Nanobody design against a Bacteroidales DUF4469 protein

The target was a DUF4469 domain-containing protein from Bacteroidales, and the sequence used may represent just one of its domains.

Target sequence: MAERKTKYSQEIIAILRSEVENVVNRRIVSPADFDFLSQTILNAVKQPISPTTLKRIWGYVKDVGSAYNPERFTLCILAGFVGYRDIEDFIENFNAEDTTTQSGNYFGETISFKEIPVNGKVELRWTPDRVCVLKRISAAEFEVEVSRNAKLRVGDVVEFASLTQNAPAFFSKVMRAGSELVHTYVAGTRTGVTYRILDPNDE

The binder was a nanobody (VHH). Starting sequence: DVQLQESGGGLVQAGGSLRLSCAASGSISKFFYMGWWRQAPGKEREFVARITTGEITRLADSVKGRFTISIDSAENTLALQMNRLKPEDTAVYYCFALSNGQYWGQGTQVTVSS

The predicted pose of the binder on its target:
């Protein structure tokens, strides 16, 4: 299985940890708890996550210079364990319910992709002088309509769970016409992006 | 291992109600959670509702305010109360349980006519 290099917000990871503890009805705090959780997940969904990986996700092992960010595959196993289709489904459901708070690792206002109606548009900007305009074309897919100085190209089809002002924008899927490849992309990894929901009459 | 059996499906007019039940062969206290998924013809199976042993519930946005999920420990059953049914609720409804594996019922048809 090919791994995608997506960086997930610490708020999303923390909520997922909490859902896992709710499902097993047990706090995960000791080395024995991580052994228990690893075995429980393997038994339940037949997909392994090592106790070492779980310790890193729960912060039992310190990361150098920044918080640990797990691989997409690992987060998909946890999301599946708690009853979501994948990590993107988890993020989508969380963002839709969290419309009143801006308190995650990023301080800007957060919107879910669902807040952009079909045919609605959002403009993203980030340094240096990069601009993308995305149009929602289906239940979850956006087409890139405008791309300036960015690696996304006009016609790419992308998915994202949410956008947070002045935070990186995480594209969980990027598909290019004429290619069978599906990959991830993060815009604004150093300075974050700004977003603006476009008026239907804006061009 | 665990056997799940749904009941309560059928044909109902739009705006009507149905109550689905799911009986489990083992004690439901041993599951991490139970829930309901549904599948309409030609579509992927989609989440409807889930309840943990701690009675923490989650419902899909499309059914919030209309559906209620509950566990009856005395009867060892999971229930889904479906109110204000719409034609788009038409699907096969599957009972699901998570424990030492993933367990699915055979499904029960719900048809909502306009």
């Amino acid at each position: 299985m090919a791994e995608r290099k997506t960086k997930y917000s610490q708020e999303i990871i923390a909520i997922l940890r909490s859902e896992v503890e709710n499902v097993v009805n047990r706090r995960i705090v000791s080395p024995a708890d991580f052994d228990f959780l690893s075995q429980t997940i393997l038994n339940a969904v037949k997909q392994p996550i090592s106790p070492t990986t779980l310790k890193r996700i729960w912060g039992y092992v310190k990361d150098v210079g920044s918080a640990y960010n797990p691989e997409r595959f690992t987060l998909c196993i946890l999301a599946g364990f708690v009853g979501y289709r994948d990590i993107e489904d988890f993020i989508e459901n969380f963002n839709a319910e969290d419309t009143t708070t801006q308190s995650g690792n990023y301080f800007g206002e957060t919107i879910s992709f669902k807040e952009i109606p079909v045919n609605g548009k959002v403009e993203l900007r980030w340094t240096p002088d990069r601009v993308c305009v995305l149009k929602r074309i289906s239940a979850a897919e956006f087409e890139v309509e405008v791309s300036r100085n960015a690696k996304l190209r006009v016609g790419d089809v992308v998915e994202f769970a949410s956008l947070t002002q002045n935070a990186p924008a995480f594209f969980s899927k990027v598909m290019r016409a004429g290619s069978e490849l599906v990959h991830t992309y993060v815009a604004g990894t150093r300075t974050g992006v700004t977003y603006r929901i476009l008026d239907p009459n804006d061009e | 291992d665990v056997q799940l059996q749904e009941s309560g499906g059928g044909l109902v007019q739009a705006g009507g109600s149905l109550r689905l039940s799911c009986a489990a062969s083992g004690s439901i206290s041993k599951f991490f959670y139970m829930g309901w998924w549904r599948q309409a013809p030609g579509k992927e199976r989609e989440f409807v509702a889930r309840i943990t042993t701690g009675e923490i519930t989650r419902l899909a946005d499309s059914v919030k305010g209309r559906f209620t999920i509950s566990i009856d420990s005395a009867e060892n059953t999971l229930a889904l109360q479906m109110n204000r049914l719409k034609p788009e609720d038409t699907a096969v409804y599957y009972c699901f349980a998570l424990s030492n594996g993933q367990y699915w019922g055979q499904g029960t048809q719900v048809t909502v006519s306009s």

The site was built mainly from helices and their adjoining loops, around target residues E19 to N25, T40 to K46 and G80 to R85. Numbering runs sequentially along each chain, not by an antibody scheme. All structures were computed models of the complex, and all binding outcomes were predicted from them, not measured.

In the starting design, CDR1 residue F32 rested against target V23, V24 and T40, while Y33 lay against V23 and V82 and hydrogen-bonded to the backbone of F81 and G83. In CDR2, R50 formed a salt bridge with target E19, I56 met N22, and R58 engaged G83 and Y84. CDR3 reached target A44, K46 and F81. Each variant was compared with its parent, the best design up to that point.

Variant 1. L98M and N100D, both in CDR3, gave a predicted gain. Leucine had contacted target A44 and F81; in a shifted pose, methionine contacted A44 and V45. N100 had made a backbone hydrogen bond to target K46, whereas aspartate only brushed N43, A44 and K46. A flexible methionine may suit this nonpolar patch, and an acid may suit the nearby lysine, but neither mutation was tested alone. Both were carried forward.

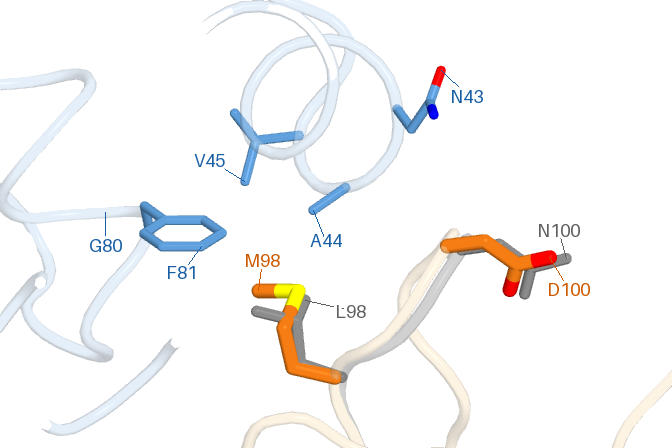
L98M and N100D near target N43, A44, V45, G80 and F81, with old side chains in gray, new ones in orange and target residues in blue. These views use one predicted model apiece and draw its polar contacts as dashes; some don't hold up in repeat predictions, and the text doesn't count them.

Variant 2. With F32L in CDR1, the modelled interaction got stronger. Leucine kept the phenylalanine's contacts with target V24 and T40 and traded V23 for F81. The position stayed hydrophobic, and the smaller, nonplanar side chain probably fitted better among these residues. This variant became the parent.

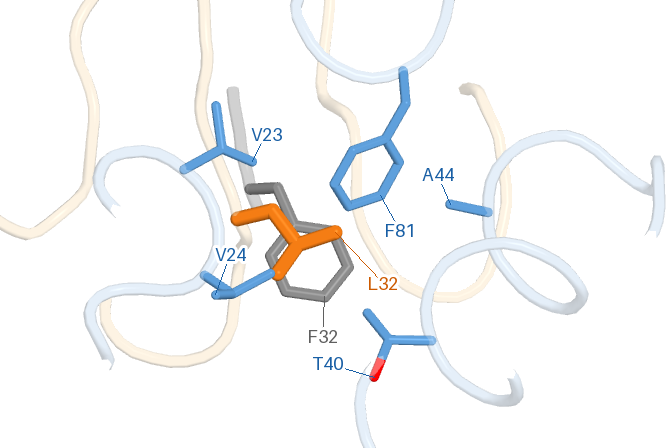
F32L beside target V23, V24, T40, A44 and F81.

Variant 3. Y33S in CDR1 and T53N in CDR2 were predicted to be severely damaging. Serine retained none of the tyrosine's contacts with target V23, F81, V82 and G83, and asparagine lost the threonine's faint touch on N25. The binder repositioned, with L32 leaving target V24 and T40 and M98 leaving V45. New contacts, a salt bridge from binder E44 to target R85 and packing of binder T52 against N22, did not compensate. Removal of the ring was the likelier cause, since position 53 had made so little contact.

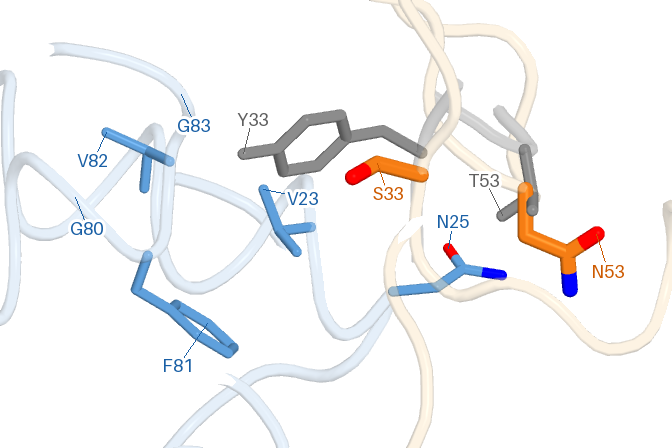
Y33S and T53N with target V23, N25 and G80 to G83.

Variant 4. R58G in CDR2 with D100Y in CDR3 produced a large predicted loss, and the complex could not be modelled reliably. In the parent, R58 lay against target Y84 and hydrogen-bonded to it and to the G83 backbone, while D100 made a backbone hydrogen bond to K46. Glycine had no side chain to replace the arginine's, and tyrosine swapped a small acid for a bulky ring. Either could have been responsible.

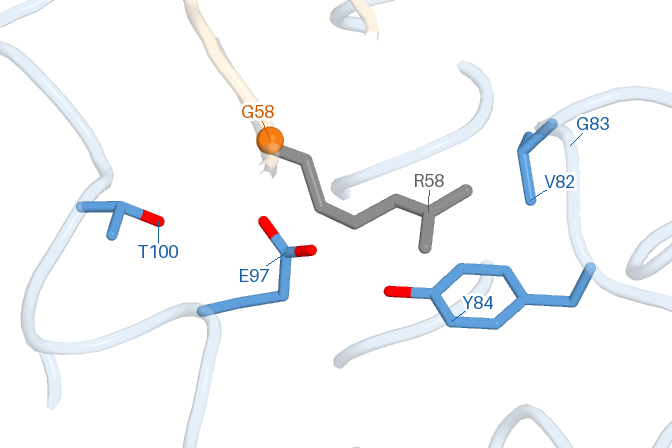
R58G near target V82, G83 and Y84.

Variant 5. R58Q alone, in CDR2, weakened the modelled interaction. Glutamine gave up the contacts with target G83 and Y84 and settled against F94. The pose moved, binder T52 came away from target V23, and binder E44 paired with target R85. Arginine's long chain and flat guanidinium group can both lie against a ring and donate hydrogen bonds, a combination the shorter, neutral glutamine apparently could not match.

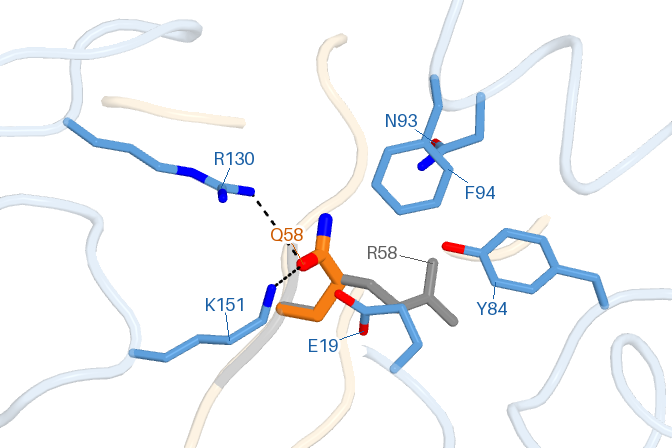
R58Q with target residues including E19, Y84, N93 and F94.

Variant 6. G101A in CDR3 was predicted to be damaging. Glycine had grazed target N43, A44 and K46, and alanine grazed only N43 and A44. So small a change in contacts hardly explained the result. The loop may need a backbone conformation that glycine adopts easily, or may lack room for a methyl group.

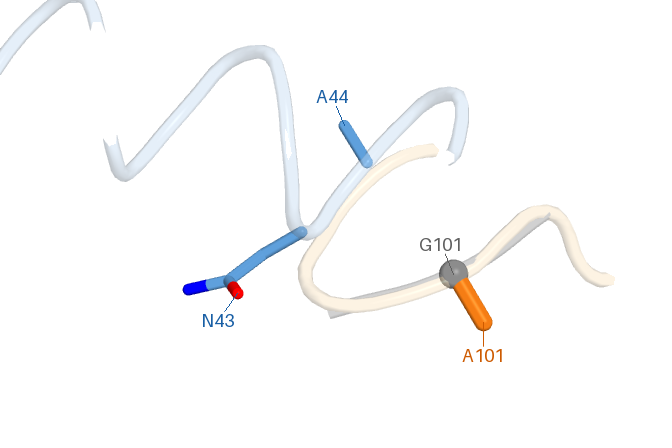
G101A next to target N43 and A44.

Variant 7. Combining E55H in CDR2 with Q102Y in CDR3 led to a predicted loss. Neither residue at position 55 engaged the target consistently. At 102, marginal contacts with target A44 and V45 gave way to equally marginal ones with G80 and G83. As the pose changed, binder L32 gained target V23, but M98 lost V45 and R58 lost its hydrogen bond to G83. The larger tyrosine may have nudged the binder aside, though its effect was not isolated.

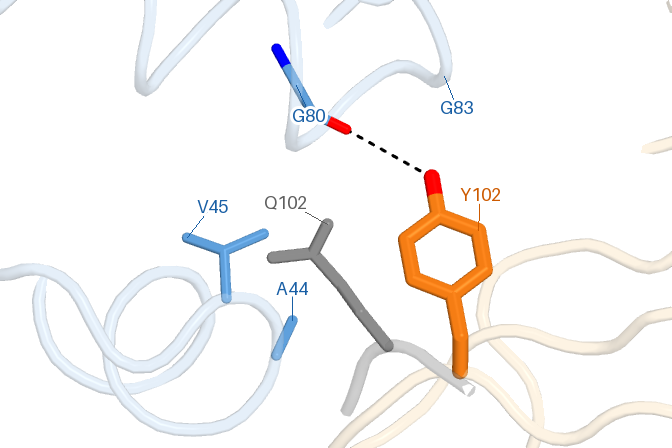
Q102Y with target A44, V45, G80 and G83.

Variant 8. For S99T and G101R in CDR3, the modelled interaction got much weaker. No dependable binding arrangement emerged. S99 had only skimmed target A44, and G101 had skimmed N43, A44 and K46. Threonine added branching, while arginine put bulk and positive charge close to a target lysine. Since even alanine had been unfavorable at 101, losing the glycine was a plausible contributor.

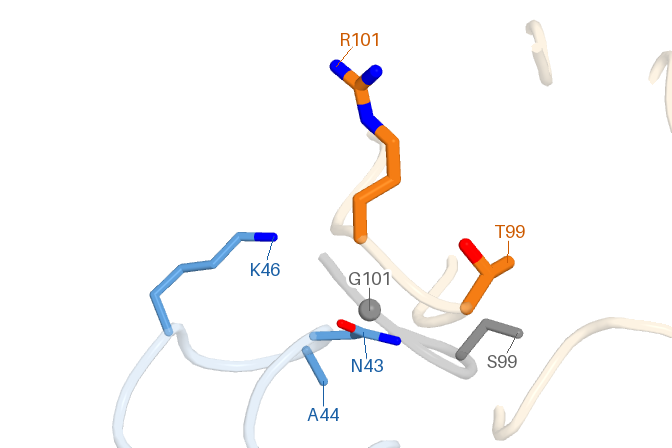
G101R and S99T near target N43, A44 and K46.

Variant 9. M98V and G101S, also in CDR3, brought a large predicted loss. The binder's placement became uncertain, so no new contacts could be assigned. Short, branched valine may have been unable to reach target A44 and V45 as methionine had. Serine also replaced the glycine beside target N43, A44 and K46, so the loss could not be attributed to position 98 alone.

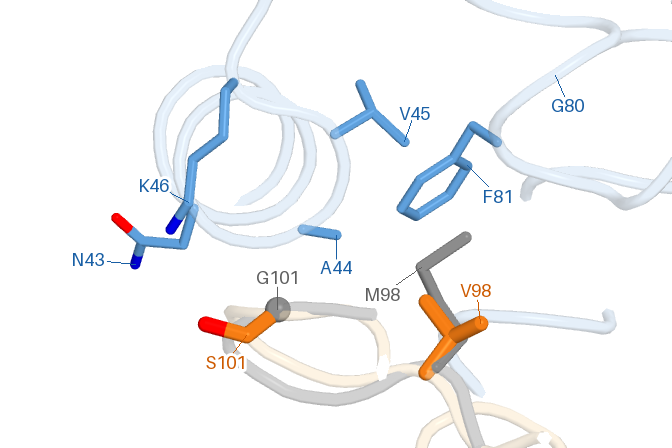
M98V and G101S with target N43 to K46, G80 and F81.

Variant 10. Y33F in CDR1 and T53A in CDR2 were predicted to be advantageous. Phenylalanine lost the tyrosine's hydrogen bonds to the target backbone at F81 and G83, but stayed against V23 and V82 and added packing with G83. Position 53 went from a slight touch on target N25 to a backbone hydrogen bond with T184, and in the adjusted pose binder L32 picked up V23. The hydroxyl at 33 thus appeared dispensable, and the smaller alanine may have let CDR2 approach T184. Their separate effects were unknown, and both entered the parent.

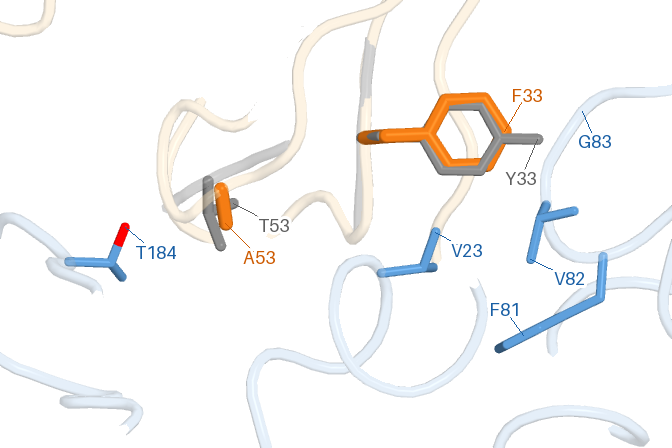
Y33F and T53A with target V23, F81, V82, G83 and T184.

Variant 11. F33S in CDR1 with I56D in CDR2 was predicted to be highly damaging, leaving no trustworthy model of the complex. Serine removed the ring that had covered target V23, V82 and G83. Aspartate replaced the isoleucine's packing against N22 with a negative charge, in a region that also held the acidic target residues E19 and D98. Both mutations took nonpolar surface out of the interface, which probably mattered.

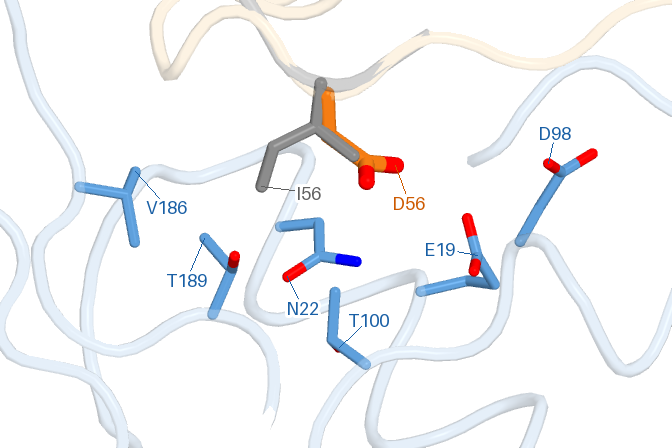
I56D with target residues including E19, N22, D98 and T100.

Variant 12. S29F in CDR1 together with R58Q in CDR2 weakened the modelled interaction. Position 29 made no lasting contact with the target as either residue. Glutamine again exchanged the hydrogen bond and packing with target Y84 for contact with F94, and the salt bridge from binder E44 to target R85 reappeared. The resemblance to variant 5 pointed to the missing arginine as the main cause.

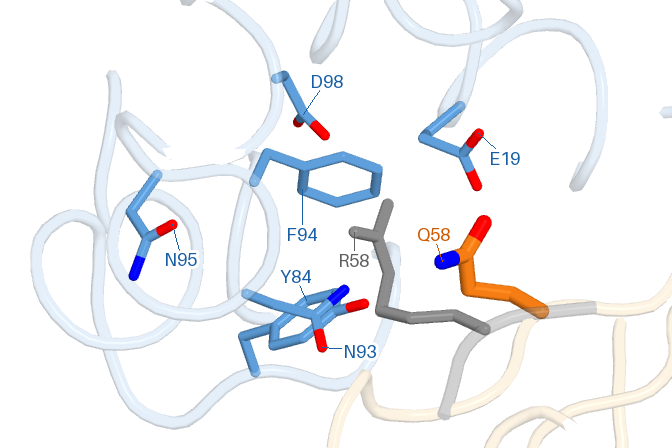
R58Q with target residues including Y84, N93, F94 and N95.

Variant 13. A large predicted loss followed F33V in CDR1 and G54L in CDR2. The models did not place the binder convincingly. Valine was hydrophobic but probably too short to span target V23, V82 and G83 as the ring had. G54 had made a backbone hydrogen bond to target T184, and leucine may have crowded that close approach. The two explanations could not be separated.

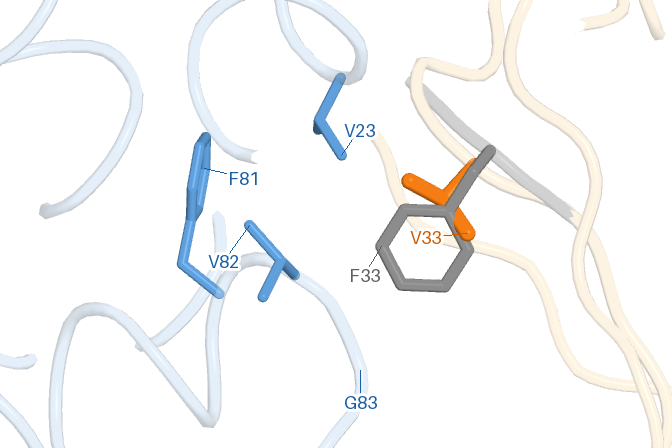
F33V beside target V23, F81, V82 and G83.

Variant 14. L32V in CDR1 and R58F in CDR2 made the modelled interaction far weaker, with no well-defined pose. Leucine had touched target V23, V24, T40 and F81, and valine, one carbon shorter, may have underfilled that space. Phenylalanine could in principle lie against target Y84, but its side chain could not supply the arginine's hydrogen bond. Either mutation, or both, may have caused the loss.

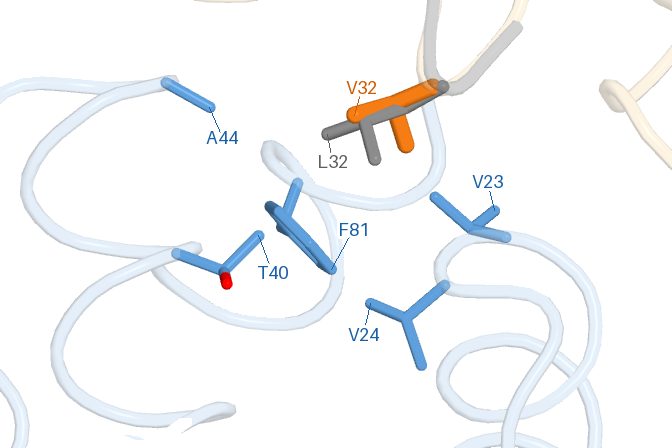
L32V among target V23, V24, T40, A44 and F81.

Variant 15. G101W and Q102T in CDR3 were predicted to be strongly damaging, and the binder's position could not be resolved with confidence. G101 had lightly touched target N43 and A44, and Q102 had done the same with A44 and V45. Such sparse contacts explained little. Tryptophan probably crowded or distorted the loop, in keeping with the other replacements of this glycine, though threonine may have contributed.

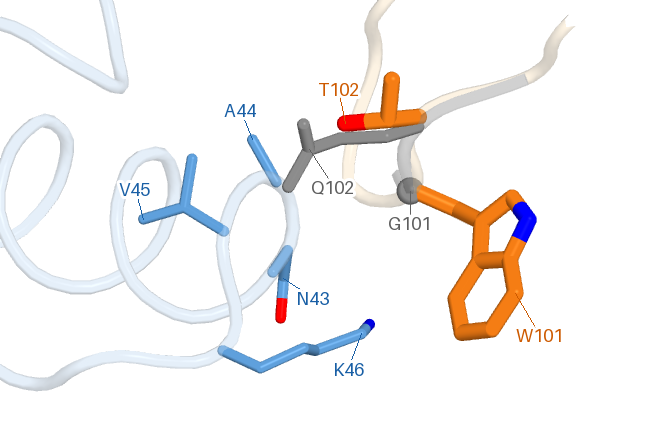
G101W and Q102T near target N43, A44, V45 and K46.

The best design overall was variant 10, which carried F32L, Y33F, T53A, L98M and N100D. It showed a large predicted gain over the start, with moderate confidence in its modelled interface.

Final sequence: DVQLQESGGGLVQAGGSLRLSCAASGSISKFLFMGWWRQAPGKEREFVARITAGEITRLADSVKGRFTISIDSAENTLALQMNRLKPEDTAVYYCFAMSDGQYWGQGTQVTVSS

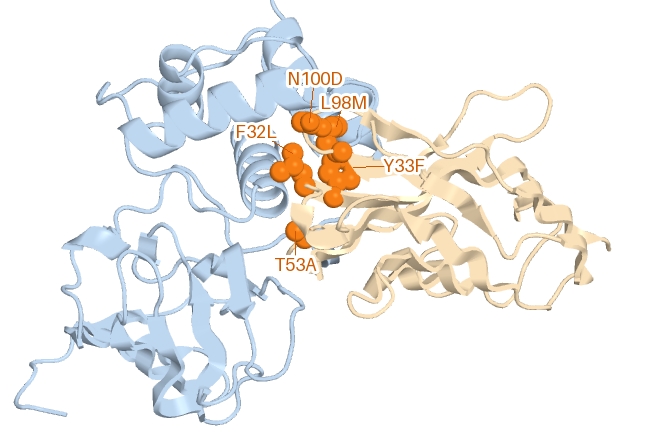
The final complex, with the target in pale blue, the binder in pale orange and side chains that differ from the start as orange spheres.

The predictions favored a hydrophobic core built from three binder positions. These were leucine at 32 against target V23, V24, T40 and F81; an aromatic ring at 33 over V23, V82 and G83; and a long nonpolar side chain at 98, here methionine, against A44, V45 and F81. Beside this core, they favored arginine at 58 for packing and hydrogen bonding with target Y84, and glycine at 101 next to N43 and A44.

The final model also had backbone hydrogen bonds from the small binder residues A53 and G54 to target T184, and from binder D100 to target K46. Binder T52 and I56 lay against target V23 and N22, and salt bridges joined binder R50 to target E19 and binder K64 to target D98. None of these supporting positions was tested on its own.

The clearest things to avoid were glutamine at 58 and even a small side chain at 101, each predicted to be damaging as a single mutation. The predictions also disfavored serine or valine at 33, valine at 32 or 98, bulk at 54 or 100, and an acid at 56, although that evidence came only from paired mutations.